# Fitting a nanobody to a sigma-70 region 2 domain protein

A proline set within a helix is the landmark of this site, presenting a nonpolar ring among leucines and acidic side chains. It belongs to the target, an RNA polymerase sigma-70 region 2 domain-containing protein from Bacillota.

Target sequence: MKHSVLSLEEYFIRTGFYDLLPLATEIAENLRFSQEEMSEAVCKVYDKFYRYPPTRNRTAWFGLVFKEKLFEARGDLLSLQSQK

Starting nanobody: EVQLVESGGGVVQPGGSLRLSCAASGFTVSDSINFWYRQAAGIERELIASITRSGTIRYVDSVKGRFTISRDNSENTMYLQMNSLRAEDTGLYYCASLFTDIENPDGTQDYWGQGTLVTVSS

All structures and outcomes here come from computed predictions of the interface, with no affinity measured. Numbering is sequential along each chain and follows no antibody scheme.

The proline is target P22, initially surrounded by binder I33, F35, L47 and S50. The binder's CDR2 loop runs along target T25, E26 and E29, while CDR3 reaches from target L23 to a second helix bearing T59, A60 and G63. Each step alters the incumbent, the best design so far, and every changed position is the binder's.

## Across the two target helices

What follows from R to Y at position 58 with T to Y at position 100? The arginine touches target L21 and hydrogen-bonds to T25, and the threonine meets target L23.

Prediction: The pair ranks higher and becomes the incumbent. Binder Y58 keeps the hydrogen bond and lies against target E9, L21, P22 and T25, while binder Y100 covers target L23, I27 and G63. Contacts with target Y18 appear, though hydrogen bonds from binder T52 and I102 are lost. The rings probably bury more surface, but neither can be credited alone.

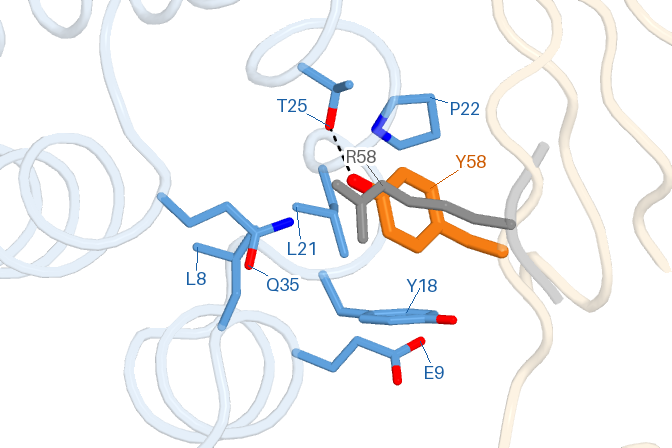
R to Y at position 58, with the old side chain gray, the new one orange, and target residues including L21, P22 and T25 blue. Each close-up shows one of several predicted models, with close polar atoms joined by dashes; some don't hold up in repeat predictions, and the text doesn't count them.

How does P to T at position 105 fare with T to F at position 108? The proline rests on target L64, and the threonine grazes target T59 and A60.

Prediction: This design ranks lower. Binder T105 still meets target L64, and binder F108 reaches target L23, A60 and G63, but binder Y100 loses its G63 contact. The rings may compete for space, or the loop may miss proline's stiffness.

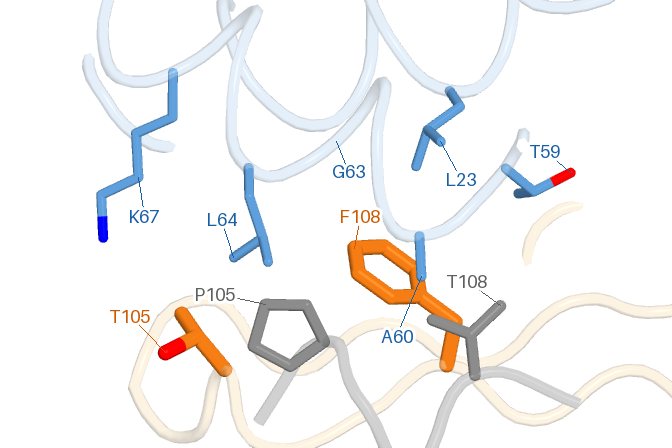
P to T at position 105 and T to F at position 108, near target L23, A60, G63 and L64.

What about Y to F at position 58 with T to W at position 108? The tyrosine covers target P22 and hydrogen-bonds to T25, while the threonine skims target T59 and A60.

Prediction: The combination is severely damaging, and no reliable binding pose emerges. The missing hydroxyl, the bulky tryptophan or both could be responsible.

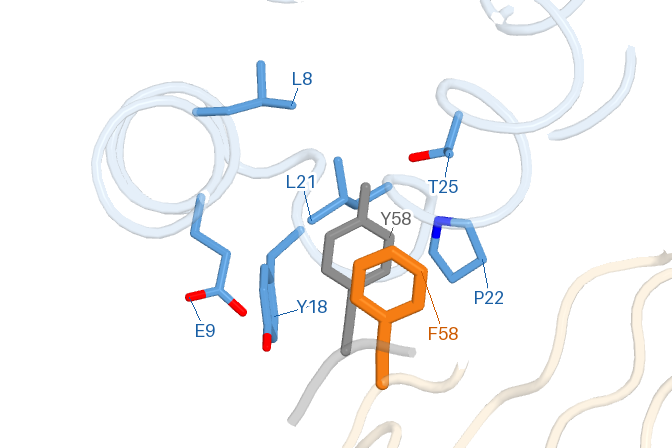
Y to F at position 58, beside target E9, L21, P22 and T25.

What does Y to T at position 58 do alone? The ring being replaced spans target E9, L21, P22 and T25.

Prediction: The variant ranks far lower. Binder T58 only brushes target L21, and the contacts of binder T52 with target P22 and binder V60 with target Y18 disappear. Threonine has a hydroxyl too, but apparently lacks the reach and surface needed here.

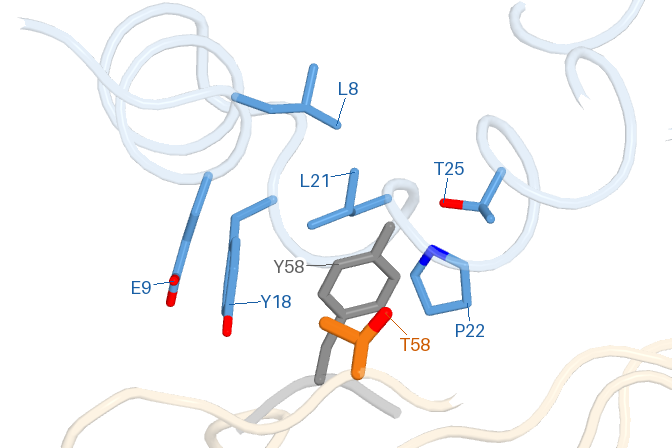
Y to T at position 58, with target Y18, L21, P22 and T25.

## The middle of CDR2

How is T to R at position 52 received? The threonine nestles against target P22, T25 and E26.

Prediction: It is strongly damaging, leaving the nanobody without a dependable placement. Despite the nearby glutamates, arginine is probably too long for this snug spot.

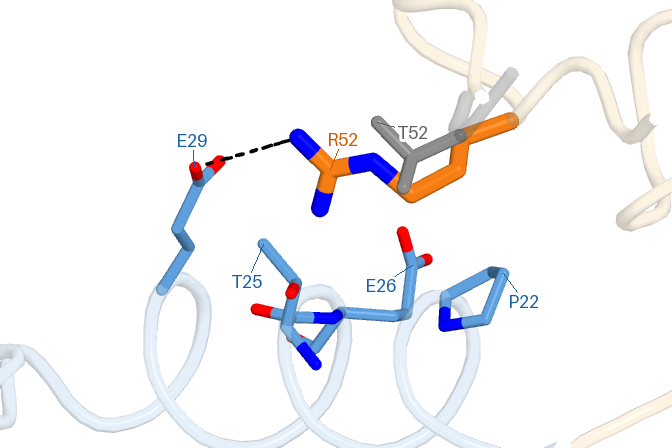
T to R at position 52, near target P22, T25, E26 and E29.

And T to S at position 52, which trims a methyl group from the side chain facing target P22, T25 and E26?

Prediction: Serine also ranks far lower, with a pose too uncertain to read. The methyl may fill a small hollow or help shape the loop.

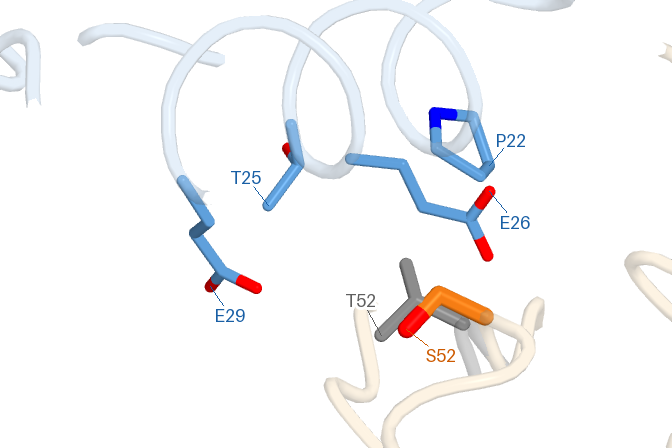
T to S at position 52, facing target P22, T25 and E26.

## CDR3 and the neighbouring CDR2 surface

What comes of L to V at position 98? The leucine bridges target L23 and T59.

Prediction: The change is damaging. Binder V98 loses target L23 and scarcely reaches T59. Although some contacts form elsewhere in CDR3, valine seems too short to span the helices.

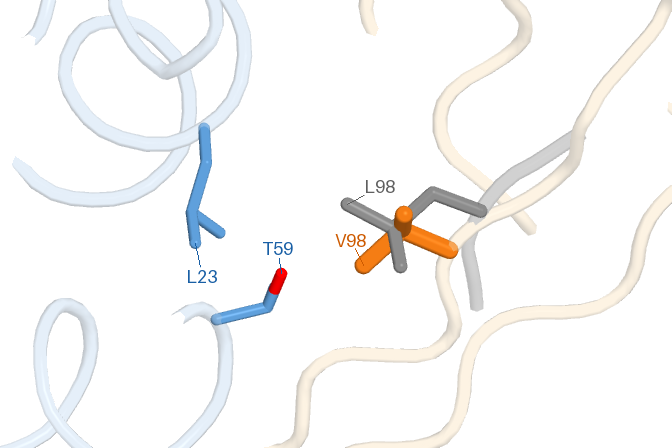
L to V at position 98, with target L23 and T59.

Where does Y to I at position 100 with I to W at position 102 rank? The tyrosine covers target L23, I27 and G63, and the isoleucine touches target L31.

Prediction: It ranks lower than the incumbent. Binder I100 meets target L23 and E26, and binder W102 settles on target I27. Giving up target G63 and L31 may outweigh these contacts, though the two changes cannot be separated here.

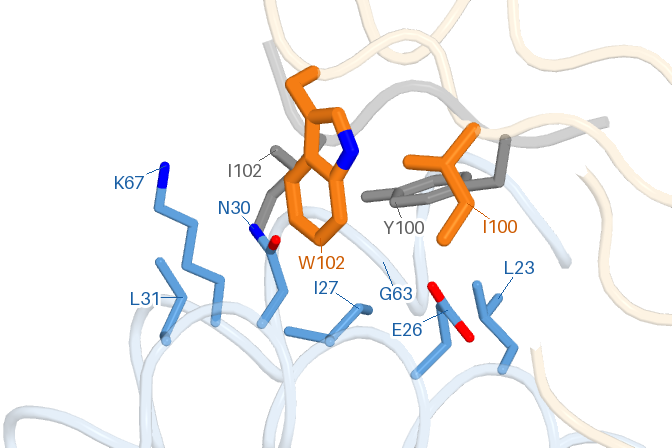
Y to I at position 100 and I to W at position 102, near target L23, E26, I27 and L31.

What happens with T to N at position 56 and T to Q at position 108? The first threonine touches target T25 and hydrogen-bonds to E29; the second lightly contacts target T59 and A60.

Prediction: Together they rank far lower. The modelled complex is too uncertain for contacts to explain why, or to single out either change.

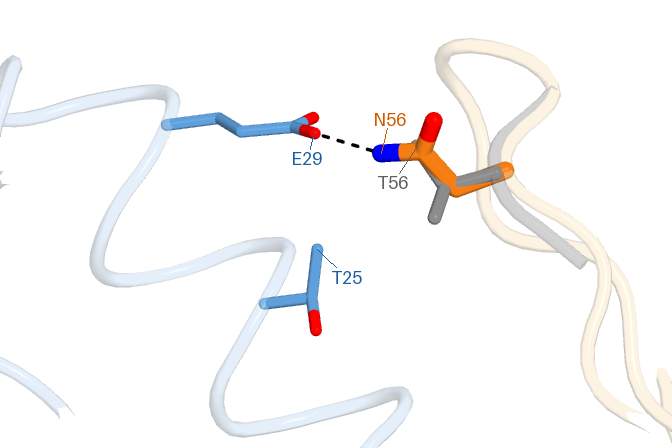
T to N at position 56, beside target T25 and E29.

What is the effect of Y to G at position 100, removing the side chain that lies on target L23, I27 and G63?

Prediction: The effect is heavily damaging. Binder G100 makes no lasting contact, and a new hydrogen bond from binder E103 to target N30 does not compensate. Glycine likely uncovers the nonpolar patch and loosens the loop.

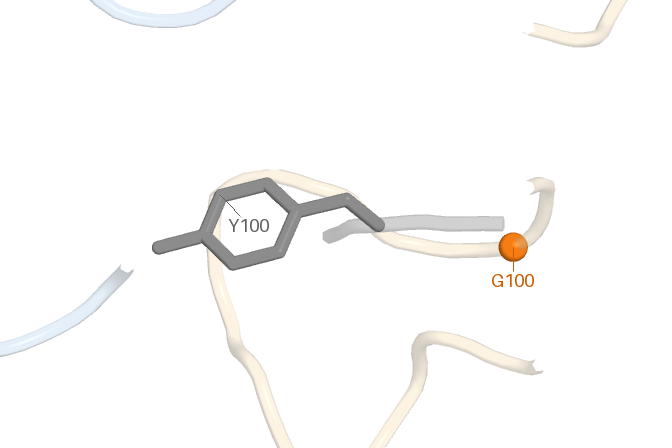
Y to G at position 100, with the old binder laid onto the new pose and no target residue near enough to draw.

## Around target E26

How does T to N at position 52 compare? An amide replaces the branched side chain lying against target P22, T25 and E26.

Prediction: Asparagine ranks far lower. It retains only target E26, and binder Y59 and V60 lose their contacts with target Y18. Taken with arginine and serine, this suggests that threonine's particular compact shape matters.

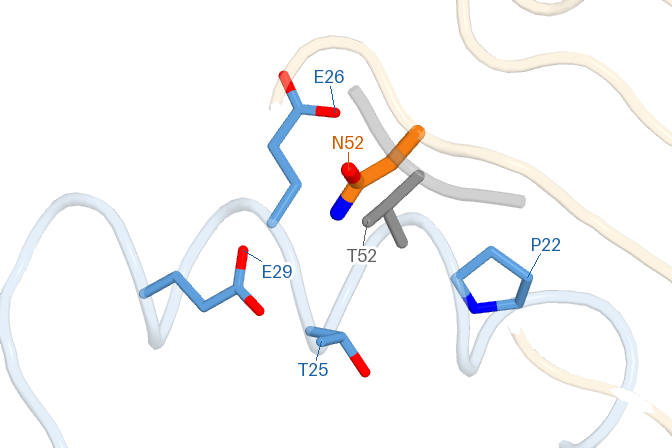
T to N at position 52, among target P22, T25, E26 and E29.

What does R to H at position 53 bring? The arginine leans on target E26, forming a salt bridge and a backbone hydrogen bond with it.

Prediction: This step is damaging. Histidine preserves the packing and backbone bond but loses the salt bridge, presumably because it is shorter and mostly uncharged.

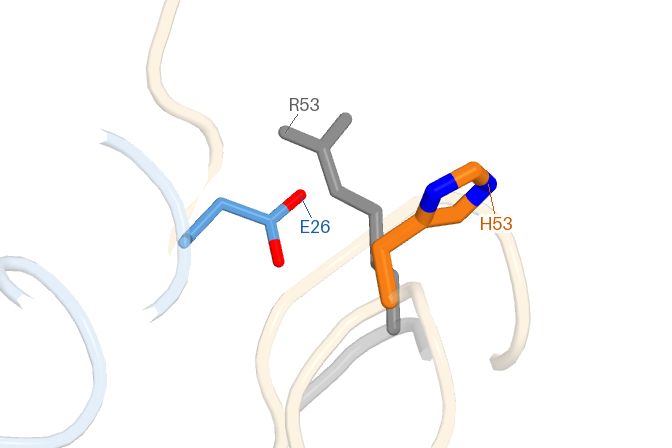
R to H at position 53, next to target E26.

## From the second helix to the proline

What results from T to N at position 108? The threonine sits just within reach of target T59 and A60.

Prediction: The change is advantageous, and N108 joins Y58 and Y100 in the incumbent. It hydrogen-bonds to target N57 and rests against T59. Binder Y100 also gains target T59, and binder P105 gains target A60. A small amide appears to suit this polar edge and help seat CDR3.

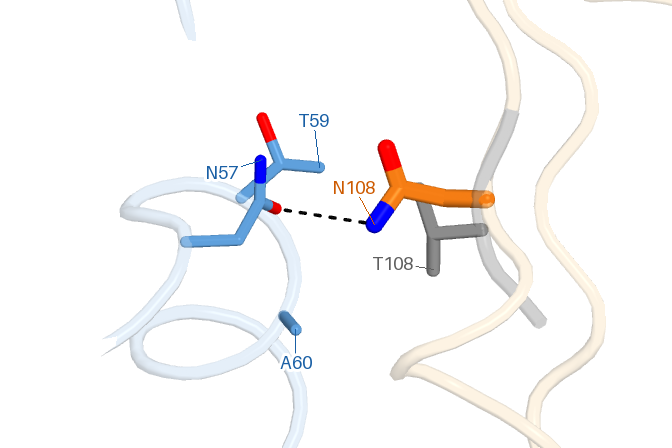
T to N at position 108, with target N57, T59 and A60.

How do Y to F at position 100 and N to F at position 108 fare? The tyrosine contacts target L23, I27, T59 and G63, and the asparagine engages target N57 and T59.

Prediction: They rank far lower. Binder F100 touches only target L23 and E26, while binder F108 occupies target L23, A60 and G63. The bond to target N57 goes, as does a salt bridge from binder D106 to target R56. The lost polar links and the shifted ring may both contribute.

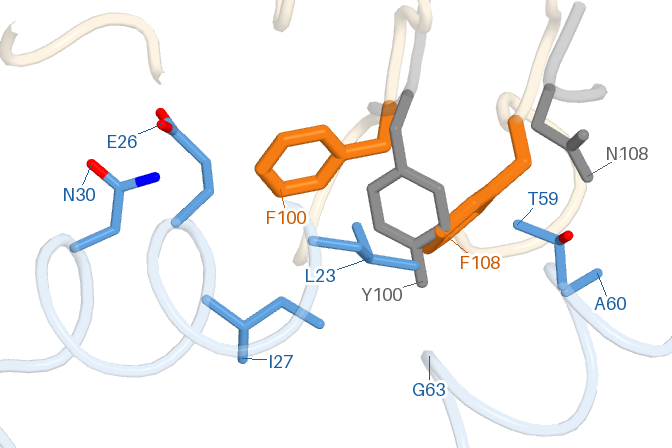
Y to F at position 100 and N to F at position 108, near target L23, E26, A60 and G63.

What of Y to N at position 58 with Y to R at position 100? One ring lies over target L21, P22 and T25, the other over target L23, I27, T59 and G63.

Prediction: The pair is severely damaging, and the binder finds no convincing pose. Polar, nonaromatic side chains are plausibly poor substitutes on these largely nonpolar patches.

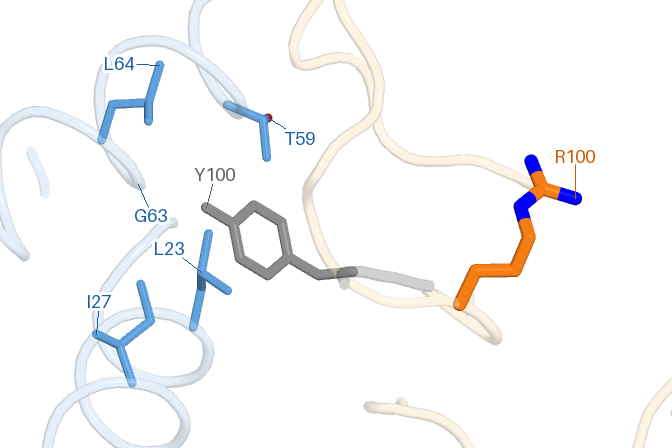
Y to R at position 100, laid onto the earlier design's pose near target L23, I27 and G63.

Where do Y to L at position 58 and N to Y at position 108 lead? The old side chains hydrogen-bond to target T25 and N57, respectively.

Prediction: The design ranks far lower. Both bonds vanish, and binder L58 keeps only target L21 and P22. Binder Y108 spreads over target L23, T59, A60 and G63, while binder Y100 loses that T59 contact. Added packing seemingly cannot replace what is lost, though each change's share is unknown.

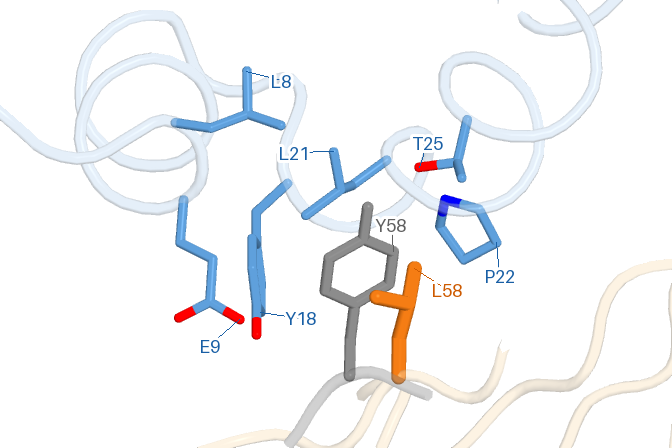
Y to L at position 58, beside target E9, L21, P22 and T25.

What follows S to L at position 50 with Y to F at position 58? Both old residues touch target P22, and the tyrosine also bonds to target T25.

Prediction: The result is strongly damaging, with no trustworthy arrangement of the complex. Leucine may crowd the proline and phenylalanine cannot supply the hydrogen bond, but neither cause is isolated.

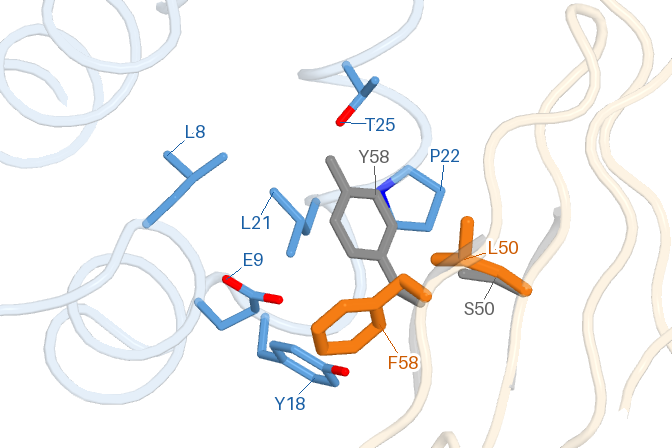
S to L at position 50 and Y to F at position 58, laid onto the earlier design's pose by target L21, P22 and T25.

How does Y to I at position 100 do by itself? The tyrosine links target L23 and I27 with target T59 and G63.

Prediction: Isoleucine ranks far lower. It touches only target L23 and E26, while binder L98 loses target T59 and binder N108 its bond to target N57. The tyrosine probably helps hold its neighbours against the second helix and adjoining loop.

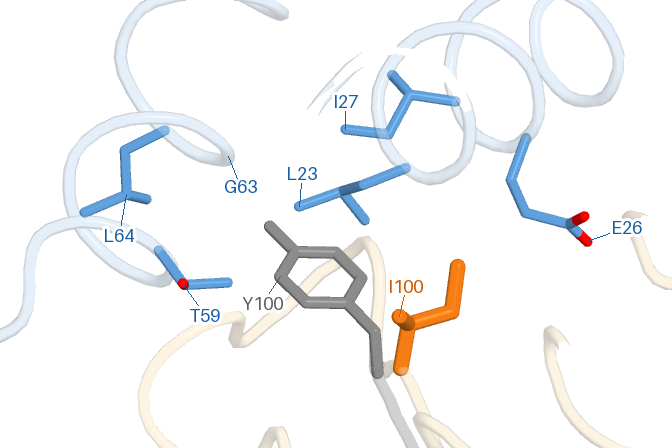
Y to I at position 100, with target L23, E26, I27, T59 and G63.

What about S to V at position 50 with Y to H at position 58? The serine meets target P22, and the tyrosine spans target E9, L21, P22 and T25.

Prediction: This pairing ranks far lower and yields no settled pose. Extra bulk beside the proline or histidine's shorter reach could explain it.

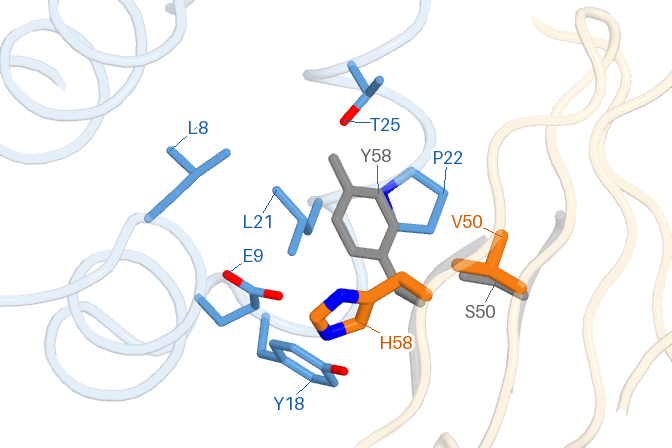
S to V at position 50 and Y to H at position 58, laid onto the earlier design's pose near target L21, P22 and T25.

## The whole interface

The best design carries R to Y at position 58, T to Y at position 100 and T to N at position 108. It ranks far higher than the start, and its interface is predicted with moderate confidence.

Final sequence: EVQLVESGGGVVQPGGSLRLSCAASGFTVSDSINFWYRQAAGIERELIASITRSGTIYYVDSVKGRFTISRDNSENTMYLQMNSLRAEDTGLYYCASLFYDIENPDGNQDYWGQGTLVTVSS

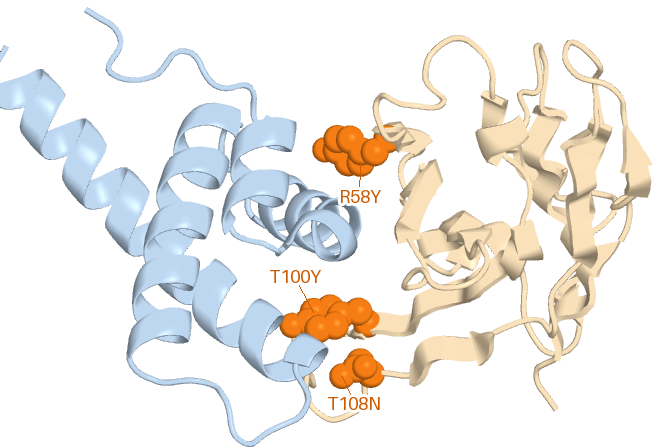
The final complex, with the target pale blue, the binder pale orange and the side chains that differ from the start as orange spheres.

Around target P22, the predictions favor a close fit: compact, branched threonine at binder position 52, and tyrosine at 58, offering both a broad ring and a hydrogen bond to target T25. At the acidic edge they favor binder R53 against target E26, with binder S54 and T56 supplying hydrogen bonds to target E29. Between the helices they favor binder L98 and Y100, long enough to touch both sides, and the small amide of binder N108 beside target N57.

The predictions argue against shrinking binder positions 58, 98 or 100, reshaping 52, or removing the charge at 53. Larger residues at 50 and aromatic rings at 108 also warrant caution, although they appear only alongside other changes.